# Redesigning a minibinder against formyltetrahydrofolate deformylase

Target, formyltetrahydrofolate deformylase: MPRPGPVATLSPMTTLVLTVVGDDRHGLVAAVADIVGEHGGNWENSELAELAGAFAGIVEISVPDAREAELRAALGRLEGMLSVTVHAGTPTAAAAGERRVTIRVLGNDRPGIVKDVSSTVAAQALSIERMTTETRDAAMAGGRLFEATIVAAVAASVDVDAVRSAVEALATDIQVDVALEV

Starting binder: PSEEEREEILEEMEELAEDTMAQIAAILKELHEELEQGDAAKALSKARRKFNRTLMSYWVASRGLEELLAAQ

This is the structural model for those sequences.
């Protein structure tokens, strides 16, 4: 008996953008991810925050066209636990003519470092898309380390070496790596 | 800081978190409306930038308040 060949179907995928707001972070992301996976979908991107006992985010997923209506209904069952708004979209990584950079900052932690790095990067005419920060102990050397990762959209005219130099000027112990994304 | 000053800082931290989440909710509402109207990639990129700027402002302010509480 012939089996359907996988080559005969490029499984057409629909991109959905979810906005998620809820009060229970521990269960909510897993619940959404489980529903997406059960419908053959992929978790493509997310921006998530937990503040003031609430959880909010933007989630980009893909799902087979044939399963989209079923997935929307399944996500609707989360009403009451979290608010999910689903929109069909065409995910385009960036606007035409913009490029993305990833800026990694590492240095000794000190009071005001997050403000200084954030203000310095903001002054560089970048469109910051994501920023995460972390502080950890430098166990062998003592002291605390600060690390930041910033993803930003940049116009072609922005001089990324100037951005690196401005952040490094904040202190002699700050190392900055700037990588353009293709 | 005095006991009164500590209470004021803690109250400010709570208000900061609440105000930040309200701003995020507004960003998500704007995104929803814009996704129905036009260029989804542009709307998404804009919402992500606003979301992350809002979080960055929160982290800066929250870290500053935490440092004031920890000061001797």
């Amino acid at each position: 008996m012939p089996r359907p060949g996988p080559v005969a179907t490029l499984s057409p995928m629909t991109t959905l953008v979810l906005t998620v707001v809820g009060d229970d972070r521990h269960g909510l992301v897993a619940a959404v991810a489980d529903i997406v996976g059960e419908h053959g979908g992929n978790w493509e991107n997310s921006e998530l925050a937990e503040l003031a006992g609430a959880f909010a985010g933007i989630v980009e997923i893909s799902v087979p066209d044939a399963r989209e209506a079923e997935l929307r209904a399944a996500l609707g069952r989360l009403e009451g636990m979290l608010s999910v708004t689903v929109h069909a979209g065409t995910p385009t990584a960036a606007a035409a003519g913009e490029r993305r950079v990833t800026i990694r900052v590492l240095g000794n932690d000190r009071p005001g470092i997050v403000k200084d790095v954030s203000s310095t990067v903001a002054a560089q005419a970048l469109s910051i898309e994501r920023m995460t920060t972390e502080t950890r102990d430098a166990a062998m050397a003592g002291g605390r380390l600060f690390e930041a990762t910033i993803v930003a959209a940049v116009a072609a005219s922005v001089d990324v070496d100037a951005v690196r130099s401005a952040v490094e000027a904040l202190a002699t112990d700050i190392q900055v790596d700037v990588a353009l994304e293709v | 800081p005095s006991e009164e000053e500590r209470e004021e800082i803690l109250e400010e931290m709570e208000e900061l978190a609440e105000d930040t989440m309200a701003q995020i909710a507004a960003i998500l509402k704007e995104l929803h409306e814009e996704l129905e109207q036009g260029d989804a990639a542009k709307a998404l990129s804009k919402a992500r930038r606003k979301f992350n700027r809002t979080l960055m402002s929160y982290w800066v302010a929250s870290r500053g308040l935490e440092e004031l509480l920890a000061a001797q």

Every binding outcome here was computed from predicted structures; nothing was measured.

## 1. Binder positions 17, 32, 51 and 59

Glycine in place of Ala17, glutamate in place of His32, isoleucine in place of Phe51 and arginine in place of Trp59 made predicted binding far weaker. No reliable bound arrangement emerged. Originally, these positions had touched the target's Ala52, Thr85, the strands around Ala49 and Ala56, and Met131, respectively. Removing aromatic surface while adding charges probably disrupted packing, though no substitution was isolated.

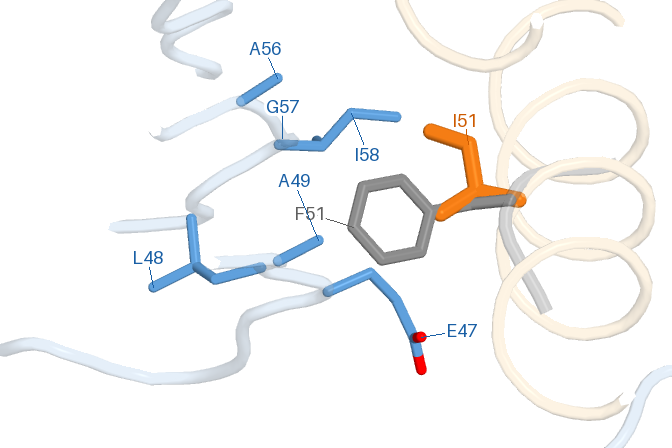
Isoleucine (orange) in place of Phe51 (gray), with target residues including Glu47, Ala49 and Ala56 (blue). Dashes in these pictures mark polar contacts in a single prediction; the discussion ignores those that don't recur across predictions.

## 2. Binder position 24

With threonine in place of Ile24, the variant's predicted affinity decreased. This first-helix isoleucine had only grazed the target's Ala49, Leu51 and Ala56, yet the variant could not be placed confidently. A hydroxyl may suit that nonpolar patch poorly. The starting sequence remained the working design.

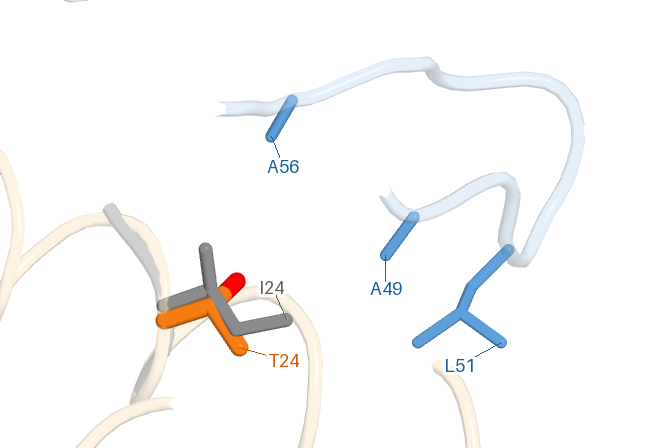
Threonine in place of Ile24, overlaid on the earlier pose, with target Ala49, Leu51 and Ala56.

## 3. Binder position 32

With glutamine in place of His32, the modelled complex seemed more tightly bound. Histidine had rested against the target's Thr85. Glutamine kept that contact and also reached the target's Thr19, forming a hydrogen bond. Its flexible amide plausibly suited these strand threonines better than a rigid ring did. Gln32 entered the working design.

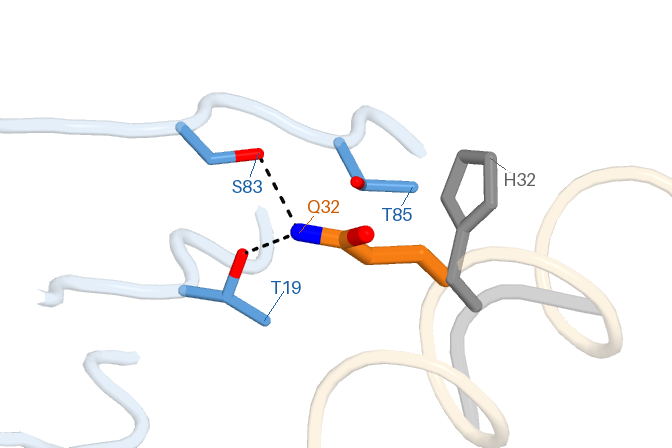
Glutamine in place of His32, with target Thr19, Ser83 and Thr85.

## 4. Binder positions 53, 59, 63 and 67

In predicted binding, glutamate in place of Arg53, methionine in place of Trp59, histidine in place of Arg63 and tyrosine in place of Glu67 together improved on the working design.

Along the binder's second helix, Met59 lay against the target's Met131 and Thr132, whereas tryptophan had only brushed Val114. His63 traded a salt bridge to the target's Asp109 for a hydrogen bond, kept Val114 and added Phe146. Tyr67 covered the target's Asp109–Pro111 loop, where glutamate had touched Pro111 and hydrogen-bonded to the Gly112 backbone. Glu53 made no lasting contact. Broader packing may explain the shared gain, and all four were carried forward.

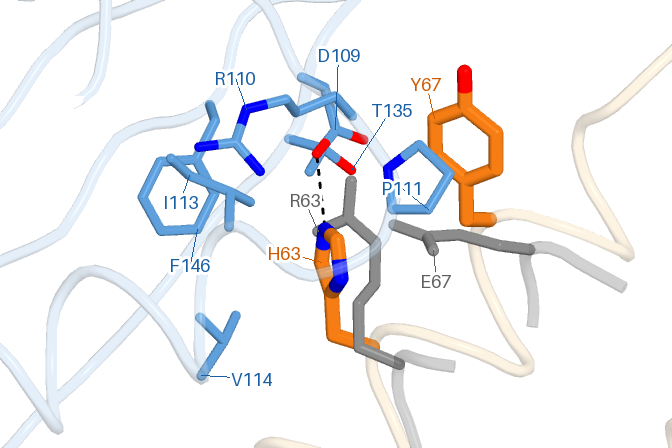
Histidine in place of Arg63 and tyrosine in place of Glu67, with target Asp109, Pro111 and Phe146.

## 5. Binder positions 32, 53, 59 and 63

Histidine in place of Gln32, arginine in place of Glu53, tryptophan in place of Met59 and arginine in place of His63 made computed binding much weaker. His32 hydrogen-bonded to the target's His87 instead of Thr19 and Thr85, and Arg63 to the target's Thr135 instead of Asp109. Trp59 packed extensively around the target's Met131, but the binder's Tyr67 lost its hold on the loop. One well-packed residue did not ensure a better interface, and these reversions were discarded.

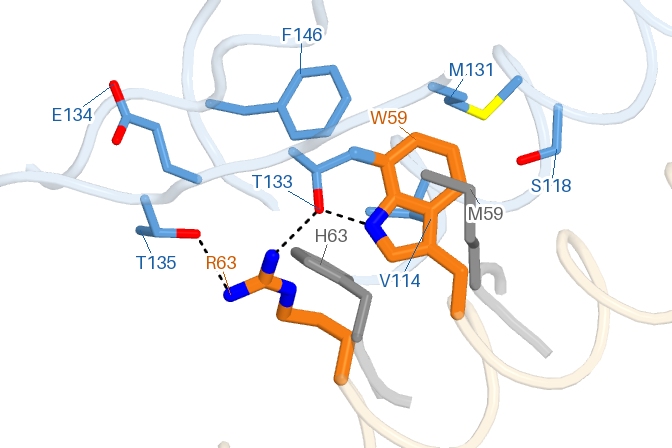
Tryptophan in place of Met59 and arginine in place of His63, with target Val114, Met131 and Thr135.

## 6. Binder position 31

Expected affinity fell for the variant with aspartate in place of Leu31. Contact with the target's Ile58 vanished, while the binder's Gln32 and Leu35 let go of target Thr19 and Val17, respectively. Leucine, which was kept, probably helped seat this stretch of helix on the strands.

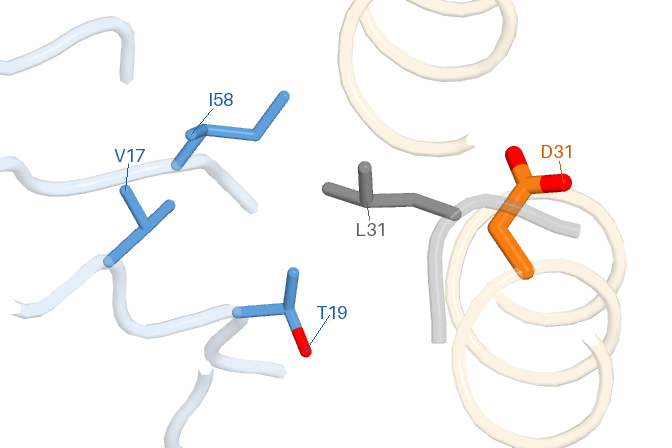
Aspartate in place of Leu31, with target Val17, Thr19 and Ile58.

## 7. Binder position 36

With serine in place of Glu36, the predicted complex seemed about as tightly bound. Both side chains merely skimmed the target's His87, so there was presumably little to lose. The working design kept glutamate.

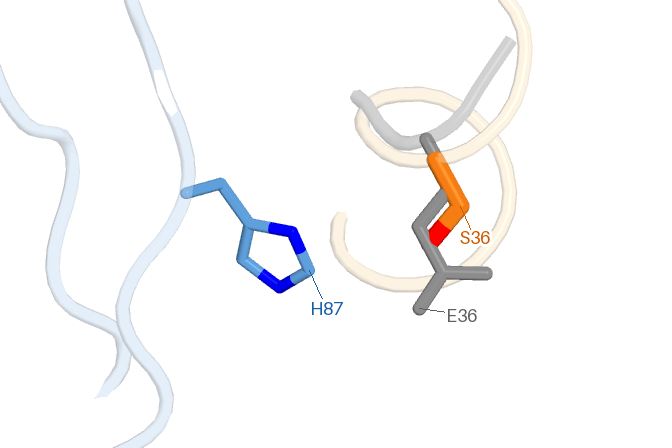
Serine in place of Glu36, with target His87.

## 8. Binder positions 40 and 48

For modelled binding, proline in place of Ala40 and lysine in place of Arg48 were a step forward. Pro40 sat against the target's Gly89, as alanine had. Lys48 preserved the salt bridge to the target's Glu60 but shed contacts with Asn45 and Glu47. Meanwhile, the binder's Gln32 and Glu36 engaged target His87, and its Leu44 reached target Glu60, suggesting a small resettling of the helices. Both substitutions joined the working design, their separate contributions unknown.

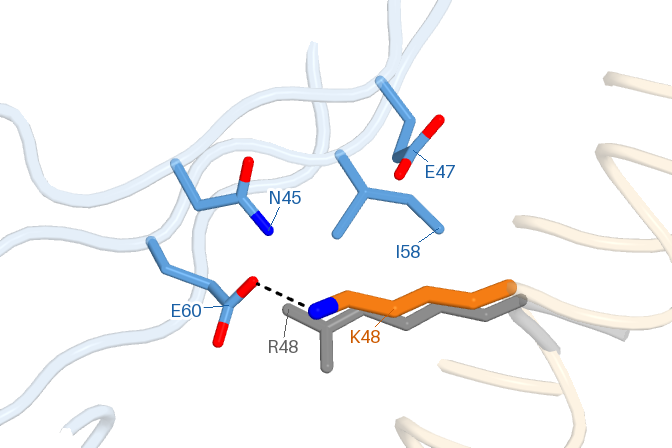
Lysine in place of Arg48, with target Asn45, Glu47 and Glu60.

## 9. Binder positions 10 and 18

Asparagine in place of Leu10 and arginine in place of Glu18 left predicted binding essentially unchanged. Before and after, position 10 lacked a stable partner and position 18 scarcely reached the target's Ala52. Neither substitution was adopted.

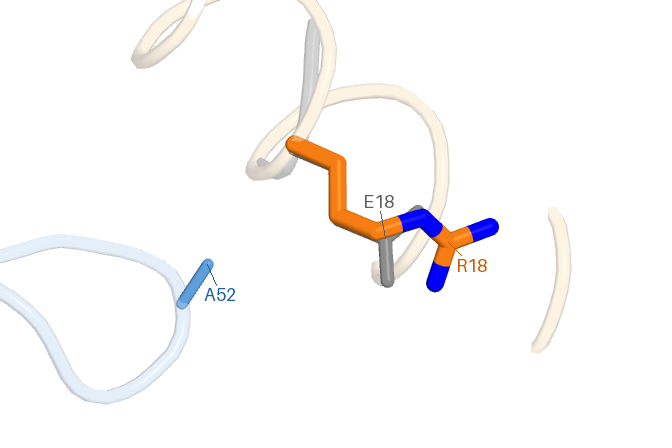
Arginine in place of Glu18, with target Ala52.

## 10. Binder positions 40, 44, 60 and 67

With glutamate in place of Pro40, valine in place of Leu44, methionine in place of Val60 and arginine in place of Tyr67, computed affinity dropped sharply. Glu40 added a hydrogen bond to the target's Thr90, and Met60 kept valine's partners. However, the shorter Val44 lost target Glu60, and Arg67 exchanged tyrosine's loop packing for a salt bridge to target Asp109. The lost packing may have outweighed the new polar bonds. The variant was set aside.

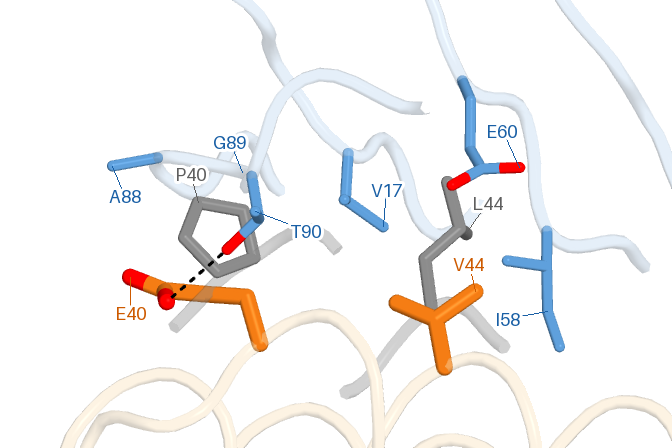
Glutamate in place of Pro40 and valine in place of Leu44, with target Val17, Glu60 and Thr90.

## 11. Binder positions 32 and 52

With leucine in place of Gln32 and glutamine in place of Asn52, the modelled complex seemed far more loosely bound. Leu32 still touched the target's Thr19 and Thr85 but could not hydrogen-bond, and the binder's Glu36 lost its bond to target His87. Gln52 formed hydrogen bonds to the target's Glu47 and Ile128 backbone, where asparagine had hardly made contact. These apparently did not compensate, and neither substitution was kept.

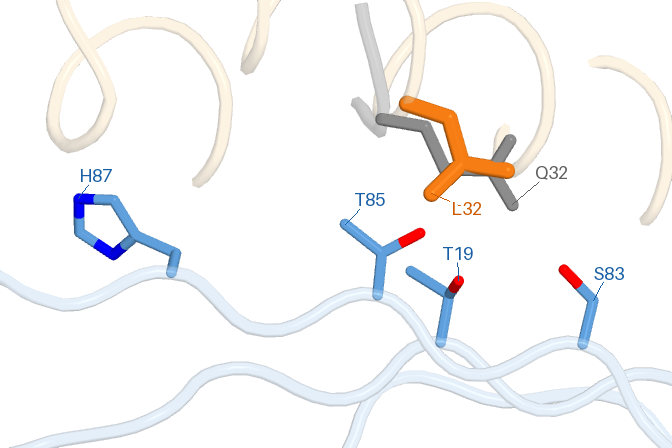
Leucine in place of Gln32, with target Thr19, Thr85 and His87.

## 12. Binder positions 28, 35, 44 and 70

In predicted binding, glutamine in place of Leu28, histidine in place of Leu35, lysine in place of Leu44 and tryptophan in place of Ala70 were a large step backward. No dependable complex was obtained. The leucines had covered a target surface including Val17, Ala56 and Ile58, which polar replacements probably suited poorly. Tryptophan might also have crowded the target's Arg144, alanine's former partner. The working design stood.

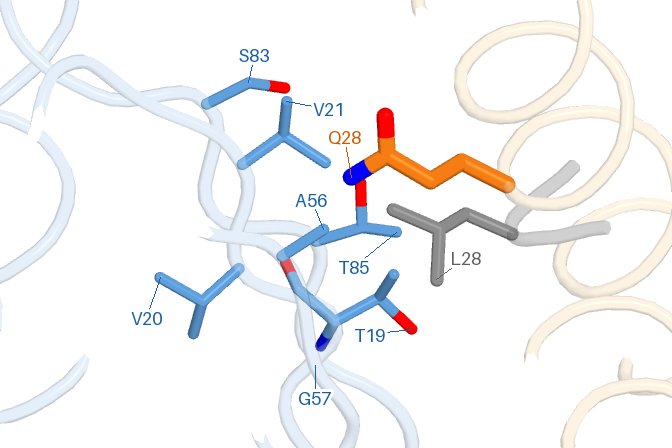
Glutamine in place of Leu28, with target Thr19, Ala56 and Gly57.

## 13. Binder positions 15 and 72

Glutamine in place of Glu15 and asparagine in place of Gln72 made no appreciable difference to expected binding. Neither the first-helix position nor the chain's end engaged the target consistently, before or after. These conservative substitutions were not retained.

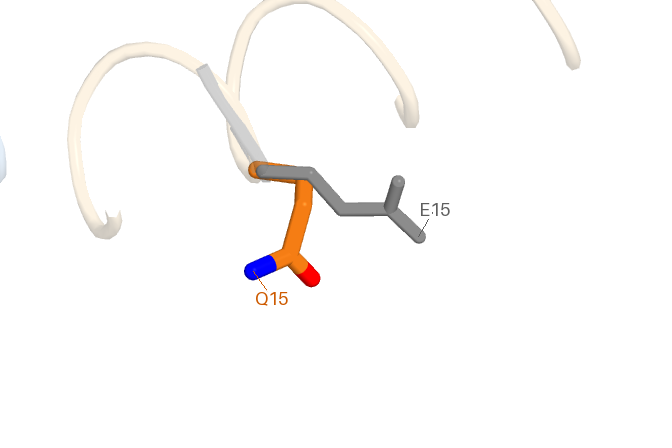
Glutamine in place of Glu15, with no target residue near enough to draw.

## 14. Binder positions 18 and 52

The variant with arginine in place of Glu18 and isoleucine in place of Asn52 had lower predicted affinity. Arg18 again only grazed the target's Ala52. Ile52 settled against target Ile128, but the binder's Leu28 lost target Ala56 and its Glu36 lost the bond to target His87. Variant 9 had tolerated Arg18, making isoleucine the likelier cause, though it was never tested alone. Both were dropped.

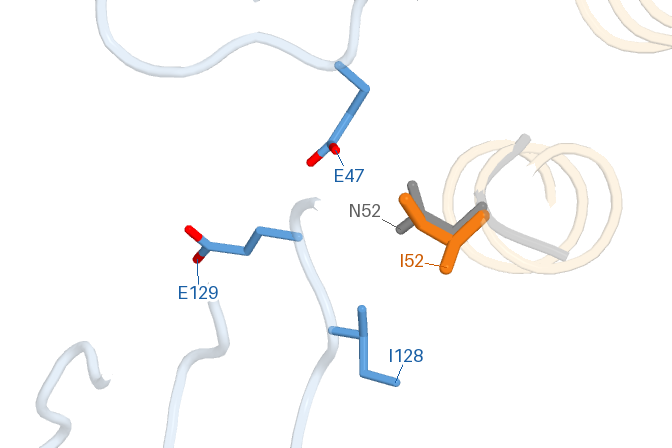
Isoleucine in place of Asn52, with target Glu47, Ile128 and Glu129.

## 15. Binder positions 28, 35, 44 and 58

With asparagine in place of Leu28, threonine in place of Leu35, tryptophan in place of Leu44 and methionine in place of Tyr58, the computed complex seemed much more loosely bound. Its geometry was too uncertain to assign contacts. The leucines facing the target's strands were again removed, now along with the ring against target Leu51. Their nonpolar character and shape probably mattered, and the working design kept all four residues.

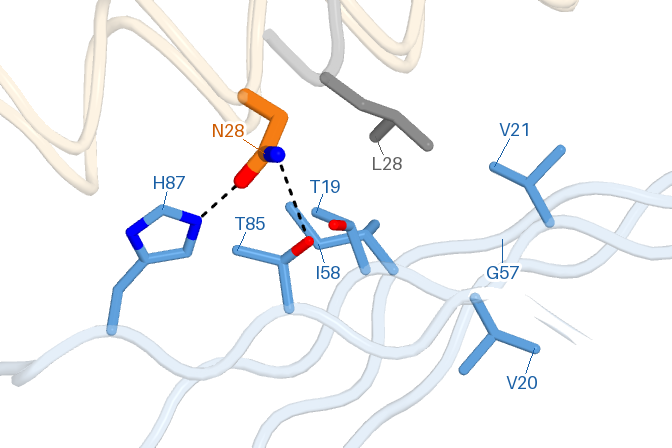
Asparagine in place of Leu28, with target Thr19, Gly57 and Ile58.

## 16. Binder position 47

For predicted binding, glycine in place of Ala47 was neither a gain nor a loss. Either residue only brushed the target's Ile58. The binder's Phe51 newly packed there, perhaps offsetting the missing methyl group. Alanine stayed.

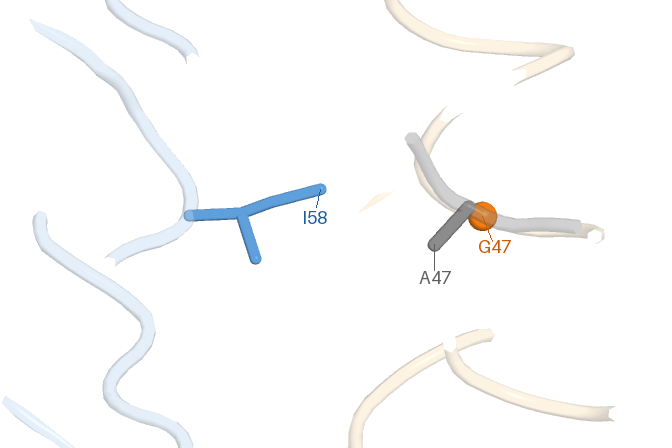
Glycine in place of Ala47, with target Ile58.

## 17. Binder position 31

Glutamine in place of Leu31 made modelled binding far weaker. As with aspartate, contact with the target's Ile58 disappeared, and neighbouring binder residues released target Thr19 and Val17. Because glutamine is neutral, lost hydrophobic packing fitted both results better than charge did. The contacts did not explain why glutamine fared worse. Leucine was retained.

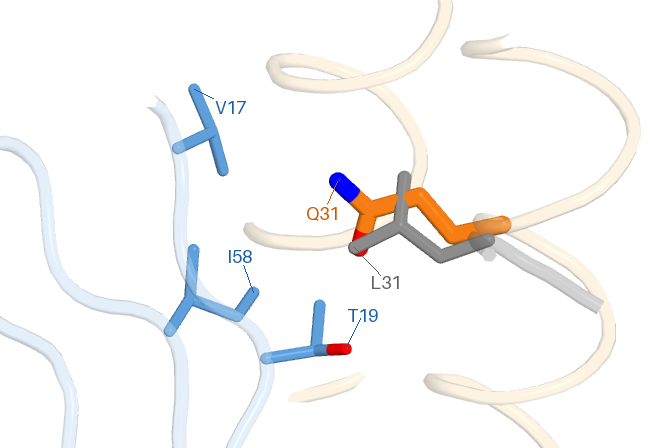
Glutamine in place of Leu31, with target Val17, Thr19 and Ile58.

## What the predictions favored

Variant 8 was the best overall, with far stronger predicted binding than the start. It carried the new residues Gln32, Pro40, Lys48, Glu53, Met59, His63 and Tyr67.

Final binder: PSEEEREEILEEMEELAEDTMAQIAAILKELQEELEQGDPAKALSKAKRKFNETLMSYMVASHGLEYLLAAQ

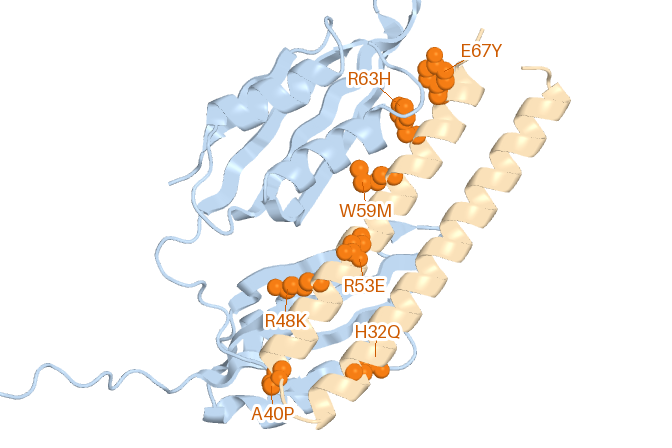
The final complex, with the target pale blue, the binder pale orange and side chains changed from the start as orange spheres.

The predictions favored a hydrophobic binder face, built from Ile24, Leu28, Leu31, Leu35, Leu44 and Phe51, over the target strands bearing Val17, Ala49, Ala56 and Ile58. Single substitutions supported Ile24 and Leu31, as well as a flexible amide at position 32 to hydrogen-bond with the target's Thr19.

Evidence for the second helix came from grouped substitutions. These favored proline at 40, lysine at 48 facing target Glu60, methionine at 59 against target Met131, and histidine at 63 and tyrosine at 67 by the target's Asp109 loop.

The predictions argued against polar residues in the hydrophobic face, and against combinations that gained a local contact while giving up established ones elsewhere. The substitutions tried at peripheral binder positions 10, 15, 18 and 72 made little difference.